# Varying a nanobody against a DinB family protein

The target is a DinB family protein from Nitrospirota.

Target sequence: MPDRDQALAMLHTQLKELEAILKRAESDLNTVGGSERVATWKARTIPLLAAHLGQQDAQRFSDTRPGPSFTNDLLEELSDEVETYRGFLLSLAQQLKKHGDTIVGPA

Starting nanobody, numbered sequentially along the chain rather than by an antibody scheme: EVQLVESGGGLVQPGGSLTLSCAASGFTVSNSRMAWYRQAPGKKRELVAGIGSLGYKRYMDSVKGRFTISRDNAKNSVYLQMNSLRAEDTAVYYCARIEGGRYDPDYPAHWGQGTLVTVSS

A model of the two together, with the target as the first chain:
Amino acid sequence: MPDRDQALAMLHTQLKELEAILKRAESDLNTVGGSERVATWKARTIPLLAAHLGQQDAQRFSDTRPGPSFTNDLLEELSDEVETYRGFLLSLAQQLKKHGDTIVGPA
Amino acid sequence: EVQLVESGGGLVQPGGSLTLSCAASGFTVSNSRMAWYRQAPGKKRELVAGIGSLGYKRYMDSVKGRFTISRDNAKNSVYLQMNSLRAEDTAVYYCARIEGGRYDPDYPAHWGQGTLVTVSS
Repeated sequence: MPDRDQALAMLHTQLKELEAILKRAESDLNTVGGSERVATWKARTIPLLAAHLGQQDAQRFSDTRPGPSFTNDLLEELSDEVETYRGFLLSLAQQLKKHGDTIVGPA
Repeated sequence: EVQLVESGGGLVQPGGSLTLSCAASGFTVSNSRMAWYRQAPGKKRELVAGIGSLGYKRYMDSVKGRFTISRDNAKNSVYLQMNSLRAEDTAVYYCARIEGGRYDPDYPAHWGQGTLVTVSS
């Protein structure tokens, strides 16, 4: 299996998991549980990025944080965090599709 | 190539309304965090409103209840409906595509040339 296709498949899986976390929090109104699941998901995603895309992209993702919030709504805050991580992963997927490059693992 | 073209600015009286439009090309708006920023002369650029790829909307406090951000995915476009305009809303308004998921005005990857909104007092 080409390394690019593996990286794209990993990214799509992580994106689907992230979206499902938010949808569950919207459905059960458990934003504390949703926040914990996003944190766990992020921690699992970092080594996957390192393995498929390299340490620099993994570190950039690890350092990625939502900006300041101007809302007291916990679900809106969770949504902002999810959109932040989703945007990062979508950008990586687009770069892989555009360049067609094989991704080298951790350096 | 990514392009963002703003339109709809102009001169309006206090209490009036304008609709700003942002036509995007080179990327899909529905997969992106999009924002409107503004910059008055001699002031720092500031976030006005943002809309995420999953539909979450965000507004600066001074425009809440007056401005509405929206998008039309079929037209690959983003809009800012501005109602109850005030003199302090006078600025150049910029459409921006947010990379990295932040609304920080020091971090947007792409924005257009802007459209001038003037509210005469």

Every structure here, and every judgement that a change strengthens or weakens binding, is computed rather than measured.

## Round 1: G52E and L54Y

The starting nanobody is the first reference, and G52E and L54Y both alter its CDR2 loop. Gly52 only grazes target Glu83, while Leu54 rests against target Glu19, Glu83 and Arg86 and makes a backbone hydrogen bond to Glu83.

The predicted effect, relative to the reference, is to reduce binding. No reliable pose emerges. A glutamate beside target Glu83 could be repelled, but the bulkier tyrosine may also contribute.

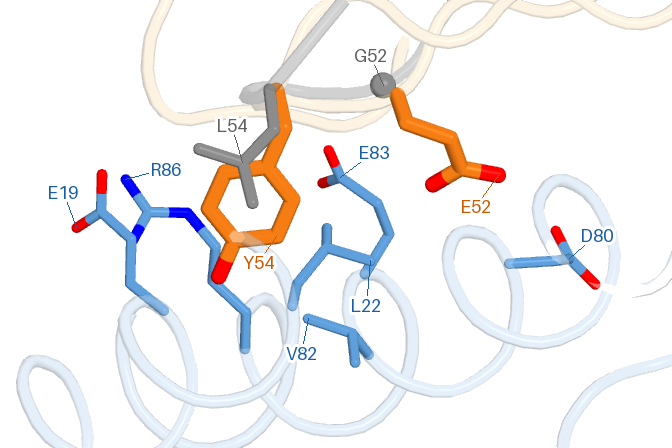
G52E and L54Y laid onto the reference pose, with old side chains gray, new ones orange and target residues, including Glu19, Glu83 and Arg86, blue. Only one of the repeated predictions is pictured each time, with dashes for its possible hydrogen bonds; the text follows the consensus of the predictions, so the two can differ.

## Round 2: G52N and S53Y

G52N puts a neutral side chain near target Glu83. S53Y replaces the neighbouring CDR2 serine, which hydrogen-bonds to target Glu83 and Arg86.

With these changes, interaction with the target is expected to be disfavoured. The variant cannot be placed with confidence. Losing the serine's hydrogen bonds is a plausible cost, as is crowding at position 52.

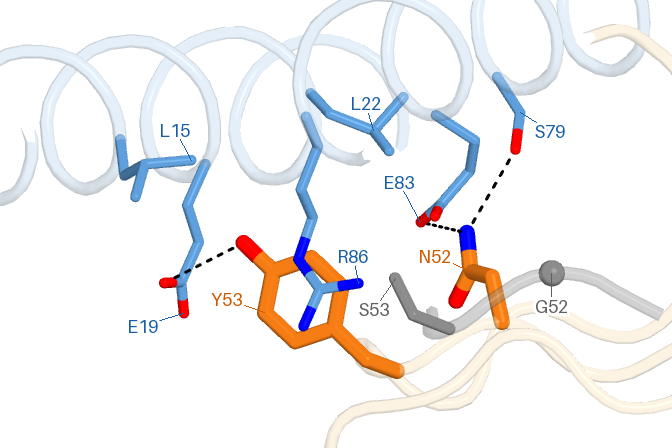
G52N and S53Y near target Ser79, Glu83 and Arg86.

## Round 3: Y103R

In CDR3, Y103R puts a positive charge in place of a tyrosine that brushes target Asp80.

Predicted affinity is lower than for the reference. The model settles on no dependable pose, and the tyrosine's faint contact does not explain the loss. A nearby acid seems no guarantee that arginine will help.

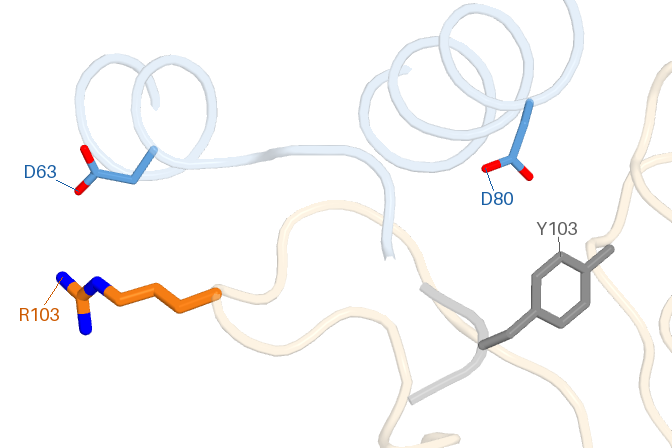
Y103R laid onto the reference pose, with target Asp63 and Asp80.

## Round 4: G52R

G52R alone gives a long, basic side chain to the CDR2 position at the edge of target Glu83.

What this does to modelled binding is weaken it, and the pose is uncertain. Acidic, neutral and basic replacements have now all appeared in poorer variants, which suggests that the site needs glycine's small size or backbone freedom.

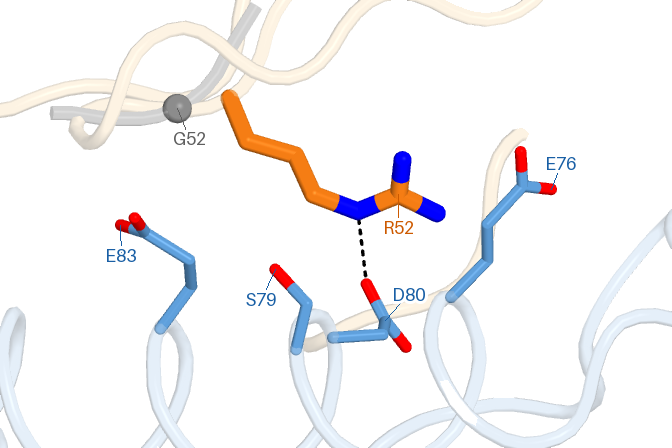
G52R near target Glu76, Ser79, Asp80 and Glu83.

## Round 5: Y103S

Y103S swaps the CDR3 tyrosine, with its light touch on target Asp80, for a small residue that still has a hydroxyl.

Interaction is predicted to be disfavoured, with no clear binding position. Since neither serine nor arginine stands in for it, the aromatic ring may help shape the loop.

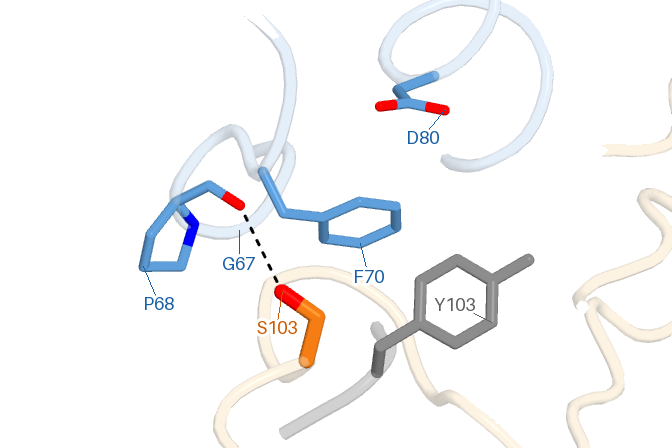
Y103S near target Gly67, Pro68, Phe70 and Asp80.

## Round 6: E99D and Y107D

E99D shortens an acidic side chain in CDR3, and Y107D replaces an aromatic residue in the same loop with an acid. Neither old residue holds a lasting contact with the target.

Computed affinity is higher, and this variant becomes the reference. Neither aspartate makes a steady contact, so the contacts do not explain the gain. Either change might act indirectly through the conformation of CDR3.

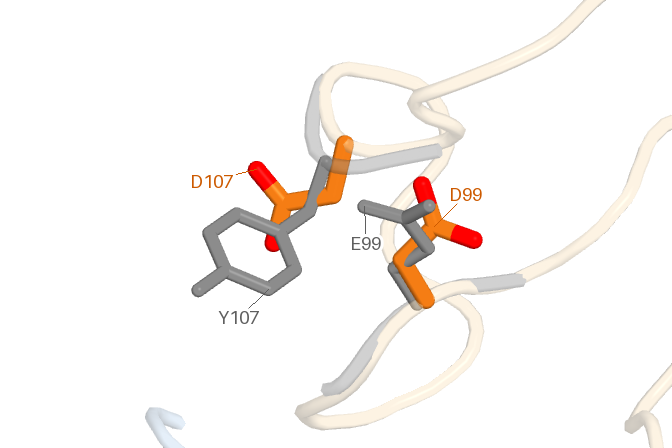
E99D and Y107D, with the old binder laid onto the new pose and no target residue close enough to draw.

## Round 7: L54K

L54K introduces a charge in CDR2. In the new reference, Leu54 lies against target Glu19 and Arg86 and keeps its backbone hydrogen bond to target Glu83.

The predicted effect is to reduce binding sharply, leaving no trustworthy pose. Leucine probably fits against the nonpolar stems of these charged side chains, whereas lysine lacks its branched shape and brings a positive charge close to target Arg86.

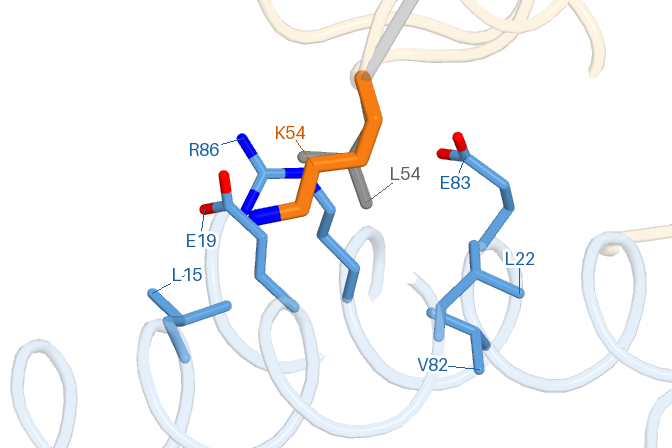
L54K laid onto the reference pose, among target Glu19, Leu22, Glu83 and Arg86.

## Round 8: G100Y

G100Y adds a large ring at a CDR3 glycine that has no persistent target contact.

Interaction is expected to be strongly disfavoured, and the complex cannot be modelled confidently. The ring may not fit, or the loop may need a backbone turn that glycine makes easily.

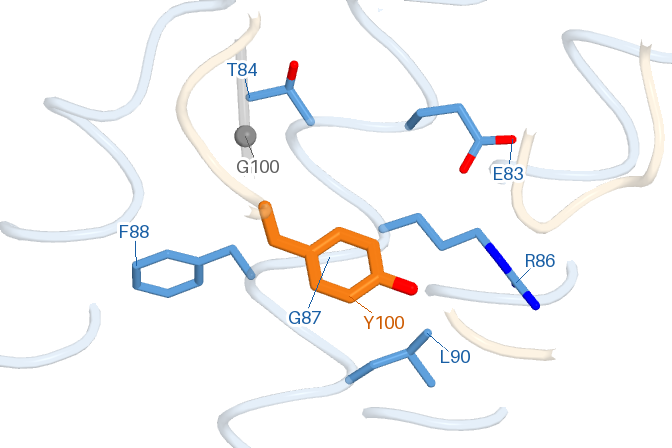
G100Y laid onto the reference pose, near target Thr84, Gly87, Phe88 and Leu90.

## Round 9: R102I

R102I replaces a CDR3 arginine that leans on target Pro66 with a branched, nonpolar residue.

Modelled affinity is lower than for the reference. Isoleucine still meets target Pro66, so that contact does not account for the difference. Arginine's reach and positive charge probably suit this acidic region better.

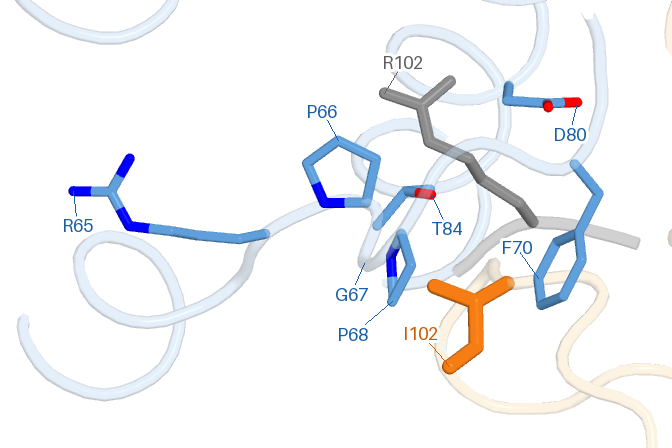
R102I near target Pro66, Gly67, Phe70 and Asp80.

## Round 10: N31L, L54K and G101D

N31L alters a CDR1 residue that skims target Leu90, and L54K again removes the leucine beside target Glu19 and Arg86. G101D replaces a CDR3 glycine whose backbone hydrogen-bonds to target Thr84.

Together they are predicted to reduce binding greatly, and no convincing pose results. L54K alone carries a large penalty, so this round says little about the other two changes.

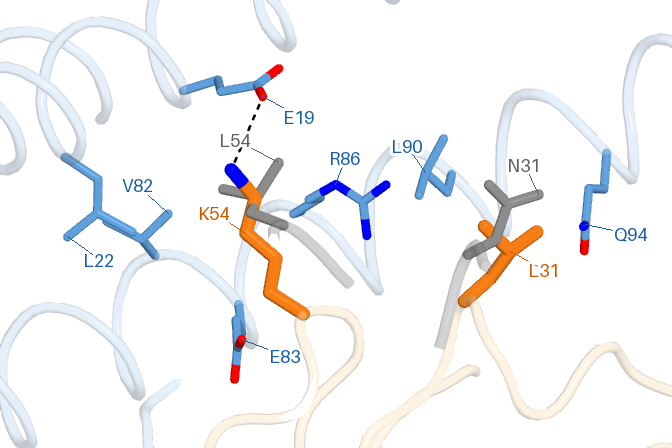
L54K and N31L with target Glu19, Glu83, Arg86 and Leu90.

## Round 11: L54G

L54G removes the side chain that sits against target Glu19 and Arg86, without adding a charge.

Interaction is computed to be heavily disfavoured, and the pose is unresolved. Taken with L54K, this suggests that leucine's nonpolar bulk matters in itself.

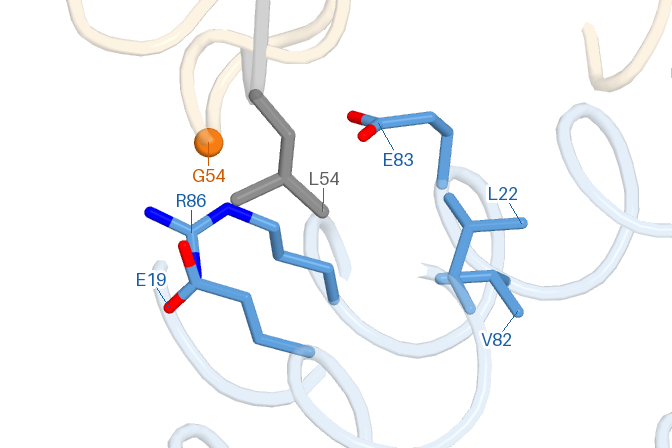
L54G among target Glu19, Leu22, Val82, Glu83 and Arg86.

## Round 12: R58K

R58K exchanges one basic residue for another in CDR2, where Arg58 forms a salt bridge with target Asp80.

Predicted affinity is higher, and R58K joins E99D and Y107D in the reference. Lys58 keeps the salt bridge and also nestles against target Phe70 and Asp80. Its slimmer tip may allow closer packing in this pose.

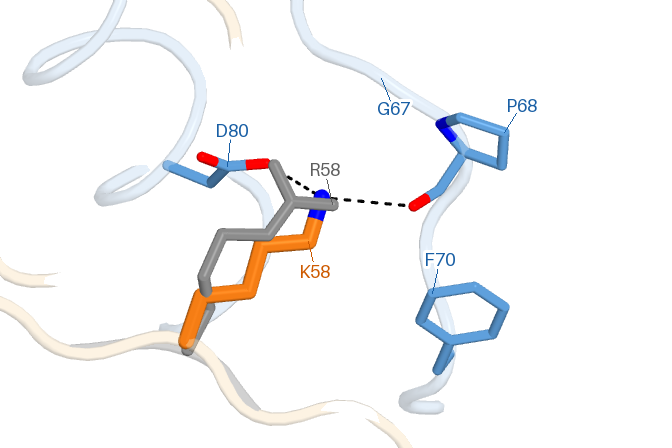
R58K near target Phe70 and Asp80, with the old binder laid onto the new pose.

## Round 13: R33K and R97N

R33K alters a CDR1 arginine that forms a salt bridge with target Asp80, hydrogen-bonds to that residue's backbone and to target Thr84, and lies along target Glu83. R97N replaces a CDR3 arginine that just reaches target Gln94.

The expected effect is a large reduction in binding. Lys33 keeps the salt bridge and the Thr84 bond but loses the other contacts, and Asn97 has no stable partner. Binder Gly55 and Tyr56 also let go of target Glu83, although binder Lys58 gains a salt bridge with target Glu77 and binder Asp61 engages target Thr71. The looser hold around Glu83 may outweigh those gains, but neither change is isolated.

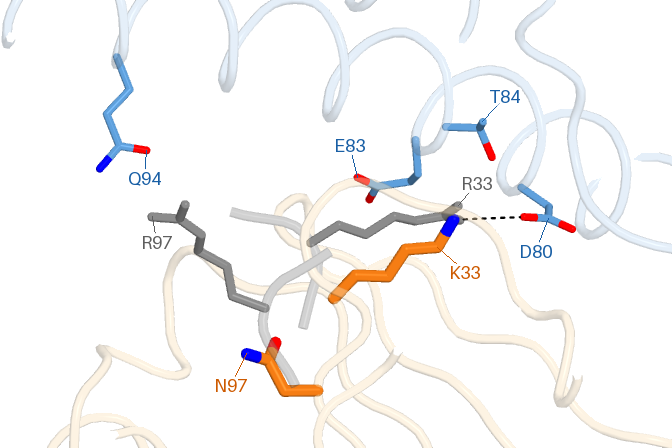
R33K and R97N with target Asp80, Glu83, Thr84 and Gln94.

## Round 14: Y56V, K57T and K58R

In CDR2, Y56V replaces a tyrosine that contacts target Leu22, Glu26, Ser79 and Glu83, hydrogen-bonding to Glu26 and, through its backbone, to Glu83. K57T replaces a lysine with no lasting contact. K58R restores arginine where lysine meets target Phe70 and Asp80.

Interaction is predicted to be strongly favoured, and this variant becomes the reference. The pose shifts: Val56 sits against target Leu22, Leu75 and Ser79, and Thr57 grazes target Glu76. Arg58 lies against Glu76, bonds to its backbone and forms a salt bridge with target Asp80.

Elsewhere, binder Leu54 trades its packing against target Glu83 for Leu22, and binder Arg102 gains contacts with target Gly67 and Ser69. Binder Arg33 loses its salt bridge with target Asp80 and its bond to Thr84. Compact valine may let the loop settle against the target's leucines, but the gain belongs to all three changes together.

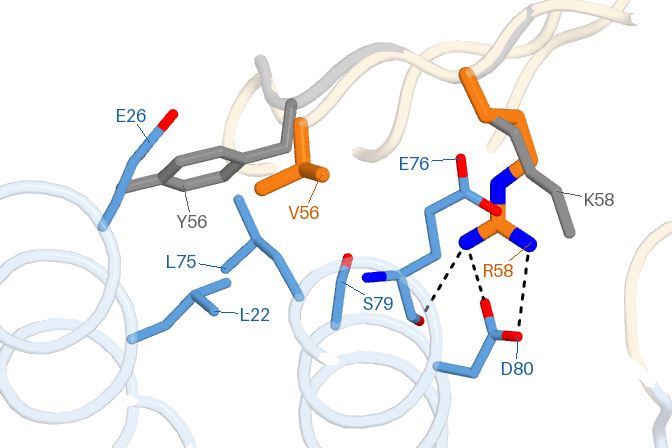
Y56V and K58R near target Leu22, Leu75, Glu76 and Asp80, with the old binder laid onto the new pose.

## Round 15: R102V

R102V shortens a CDR3 arginine that now runs along target Pro66, Gly67 and Ser69, bonds to the Gly67 backbone and forms salt bridges with target Glu77 and Asp80.

Computed affinity is far lower than for the reference. Val102 touches target Gly67, Phe70 and Asp80 but makes none of those polar bonds. Binder Pro105 picks up target Phe70, while binder Val56 loses target Leu75. As with isoleucine, nonpolar contact seems a poor substitute for arginine's charge and length.

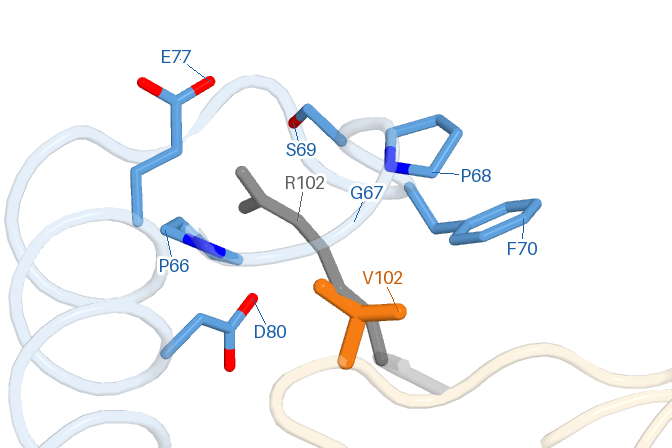
R102V near target Gly67, Phe70, Glu77 and Asp80.

## Round 16: V56L and T57L

V56L enlarges the CDR2 valine that contacts target Leu22, Leu75 and Ser79. T57L replaces the threonine at the fringe of target Glu76.

The modelled effect is to reduce binding. Leu56 keeps target Leu75 and reaches Glu26 but leaves Leu22 and Ser79. Leu57 finds no steady partner, although binder Arg33 regains its salt bridge with target Asp80. Leucine may fit position 56 less snugly than valine, though T57L could share the cost.

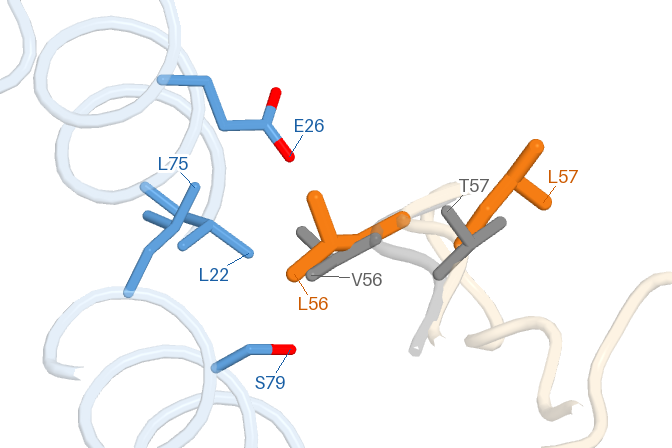
V56L and T57L with target Leu22, Glu26, Leu75 and Ser79.

## Round 17: Y59N and R102Y

Y59N replaces a CDR2 tyrosine in slight contact with target Glu76. R102Y puts a ring in place of the arginine that links the target's Pro66 loop to Glu77 and Asp80.

Interaction is expected to be strongly disfavoured, and the variant has no well-defined pose. Tyrosine cannot supply arginine's salt bridges, a likely cause, though the share of Y59N is unknown.

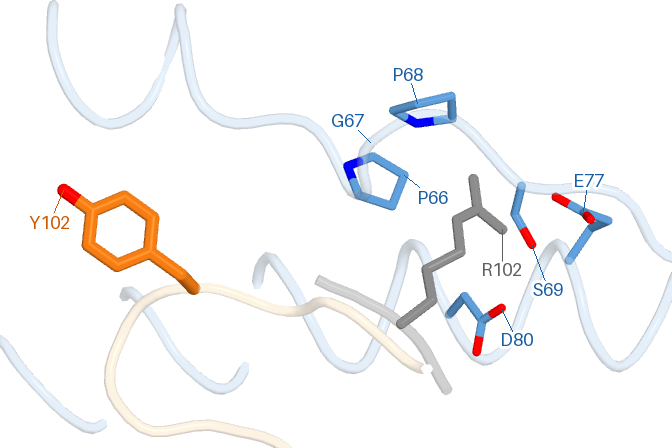
R102Y laid onto the reference pose, near target Pro66, Gly67, Glu77 and Asp80.

## Round 18: V56H and R102F

V56H puts a polar ring where valine meets target Leu22, Leu75 and Ser79. R102F replaces the arginine paired with target Glu77 and Asp80.

Predicted affinity is much lower than for the reference, with no reliable placement. This fits the other uncharged replacements at position 102, but histidine may also sit poorly against the target's leucines.

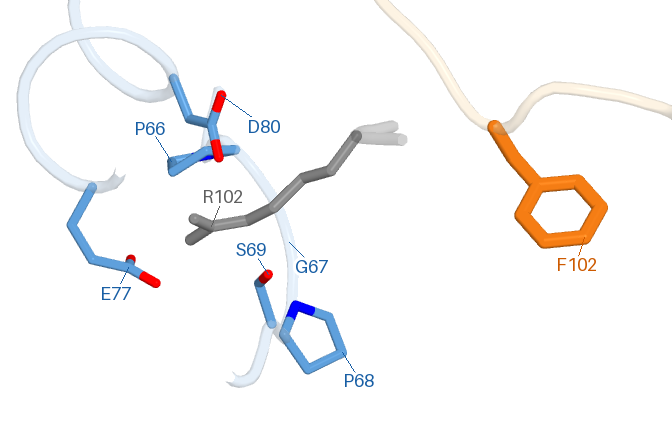
R102F laid onto the reference pose, near target Pro66, Ser69, Glu77 and Asp80.

## Round 19: G52R and Y103T

G52R in CDR2 and Y103T in CDR3 replace residues that only brush target Glu83 and Asp80, respectively.

The computed effect is to reduce binding greatly, and the pose is again uncertain. Single changes at both positions were unfavourable earlier, so these lightly contacting residues may support the shapes of their loops.

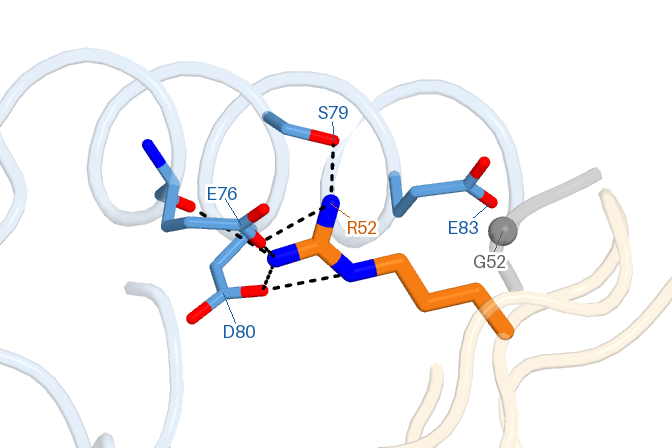
G52R with target Glu76, Ser79, Asp80 and Glu83.

## The resulting design and what the target wants

The best design is the round 14 variant, which differs from the start by Y56V, K57T, E99D and Y107D. It is predicted to bind far better than the starting nanobody, and its interface is modelled with confidence.

Final sequence: EVQLVESGGGLVQPGGSLTLSCAASGFTVSNSRMAWYRQAPGKKRELVAGIGSLGVTRYMDSVKGRFTISRDNAKNSVYLQMNSLRAEDTAVYYCARIDGGRYDPDDPAHWGQGTLVTVSS

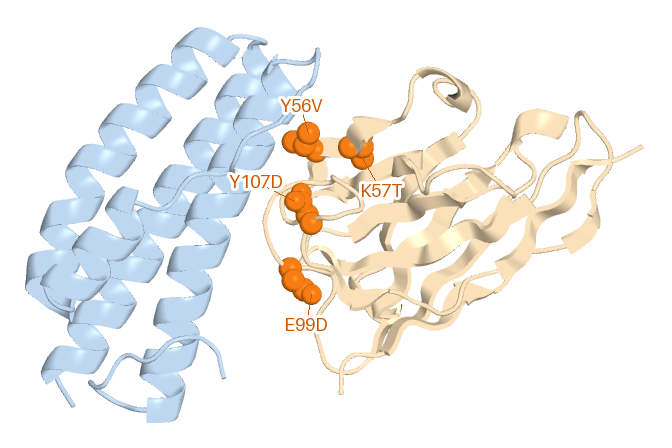
The whole final complex, with the target pale blue, the binder pale orange and side chains that differ from the start as orange spheres.

The predictions favour a binder that meets the target's acidic helix with well-placed positive charges. Binder Arg102 pairs with target Glu77 and Asp80 while following the Pro66 loop. Binder position 58 also pairs with Asp80: lysine does better in the earlier setting, while arginine serves alongside Val56 and Thr57.

Around target Glu83, the favoured design has Arg33 for packing and the small, polar Ser53 for hydrogen bonds to target Glu83 and Arg86. Branched nonpolar residues complete the interface, with binder Leu54 against target Glu19, Leu22 and Arg86, and binder Val56 against target Leu22, Leu75 and Ser79. Binder Asp99 and Asp107 are favoured as a pair, for reasons the contacts do not reveal.

The predictions argue against uncharged replacements for binder Arg102, lysine or glycine in place of Leu54, bulky side chains at Gly52 or Gly100, and removing the ring of Tyr103. Acidic as this surface is, they favour positive charge only where the side chain also appears to fit.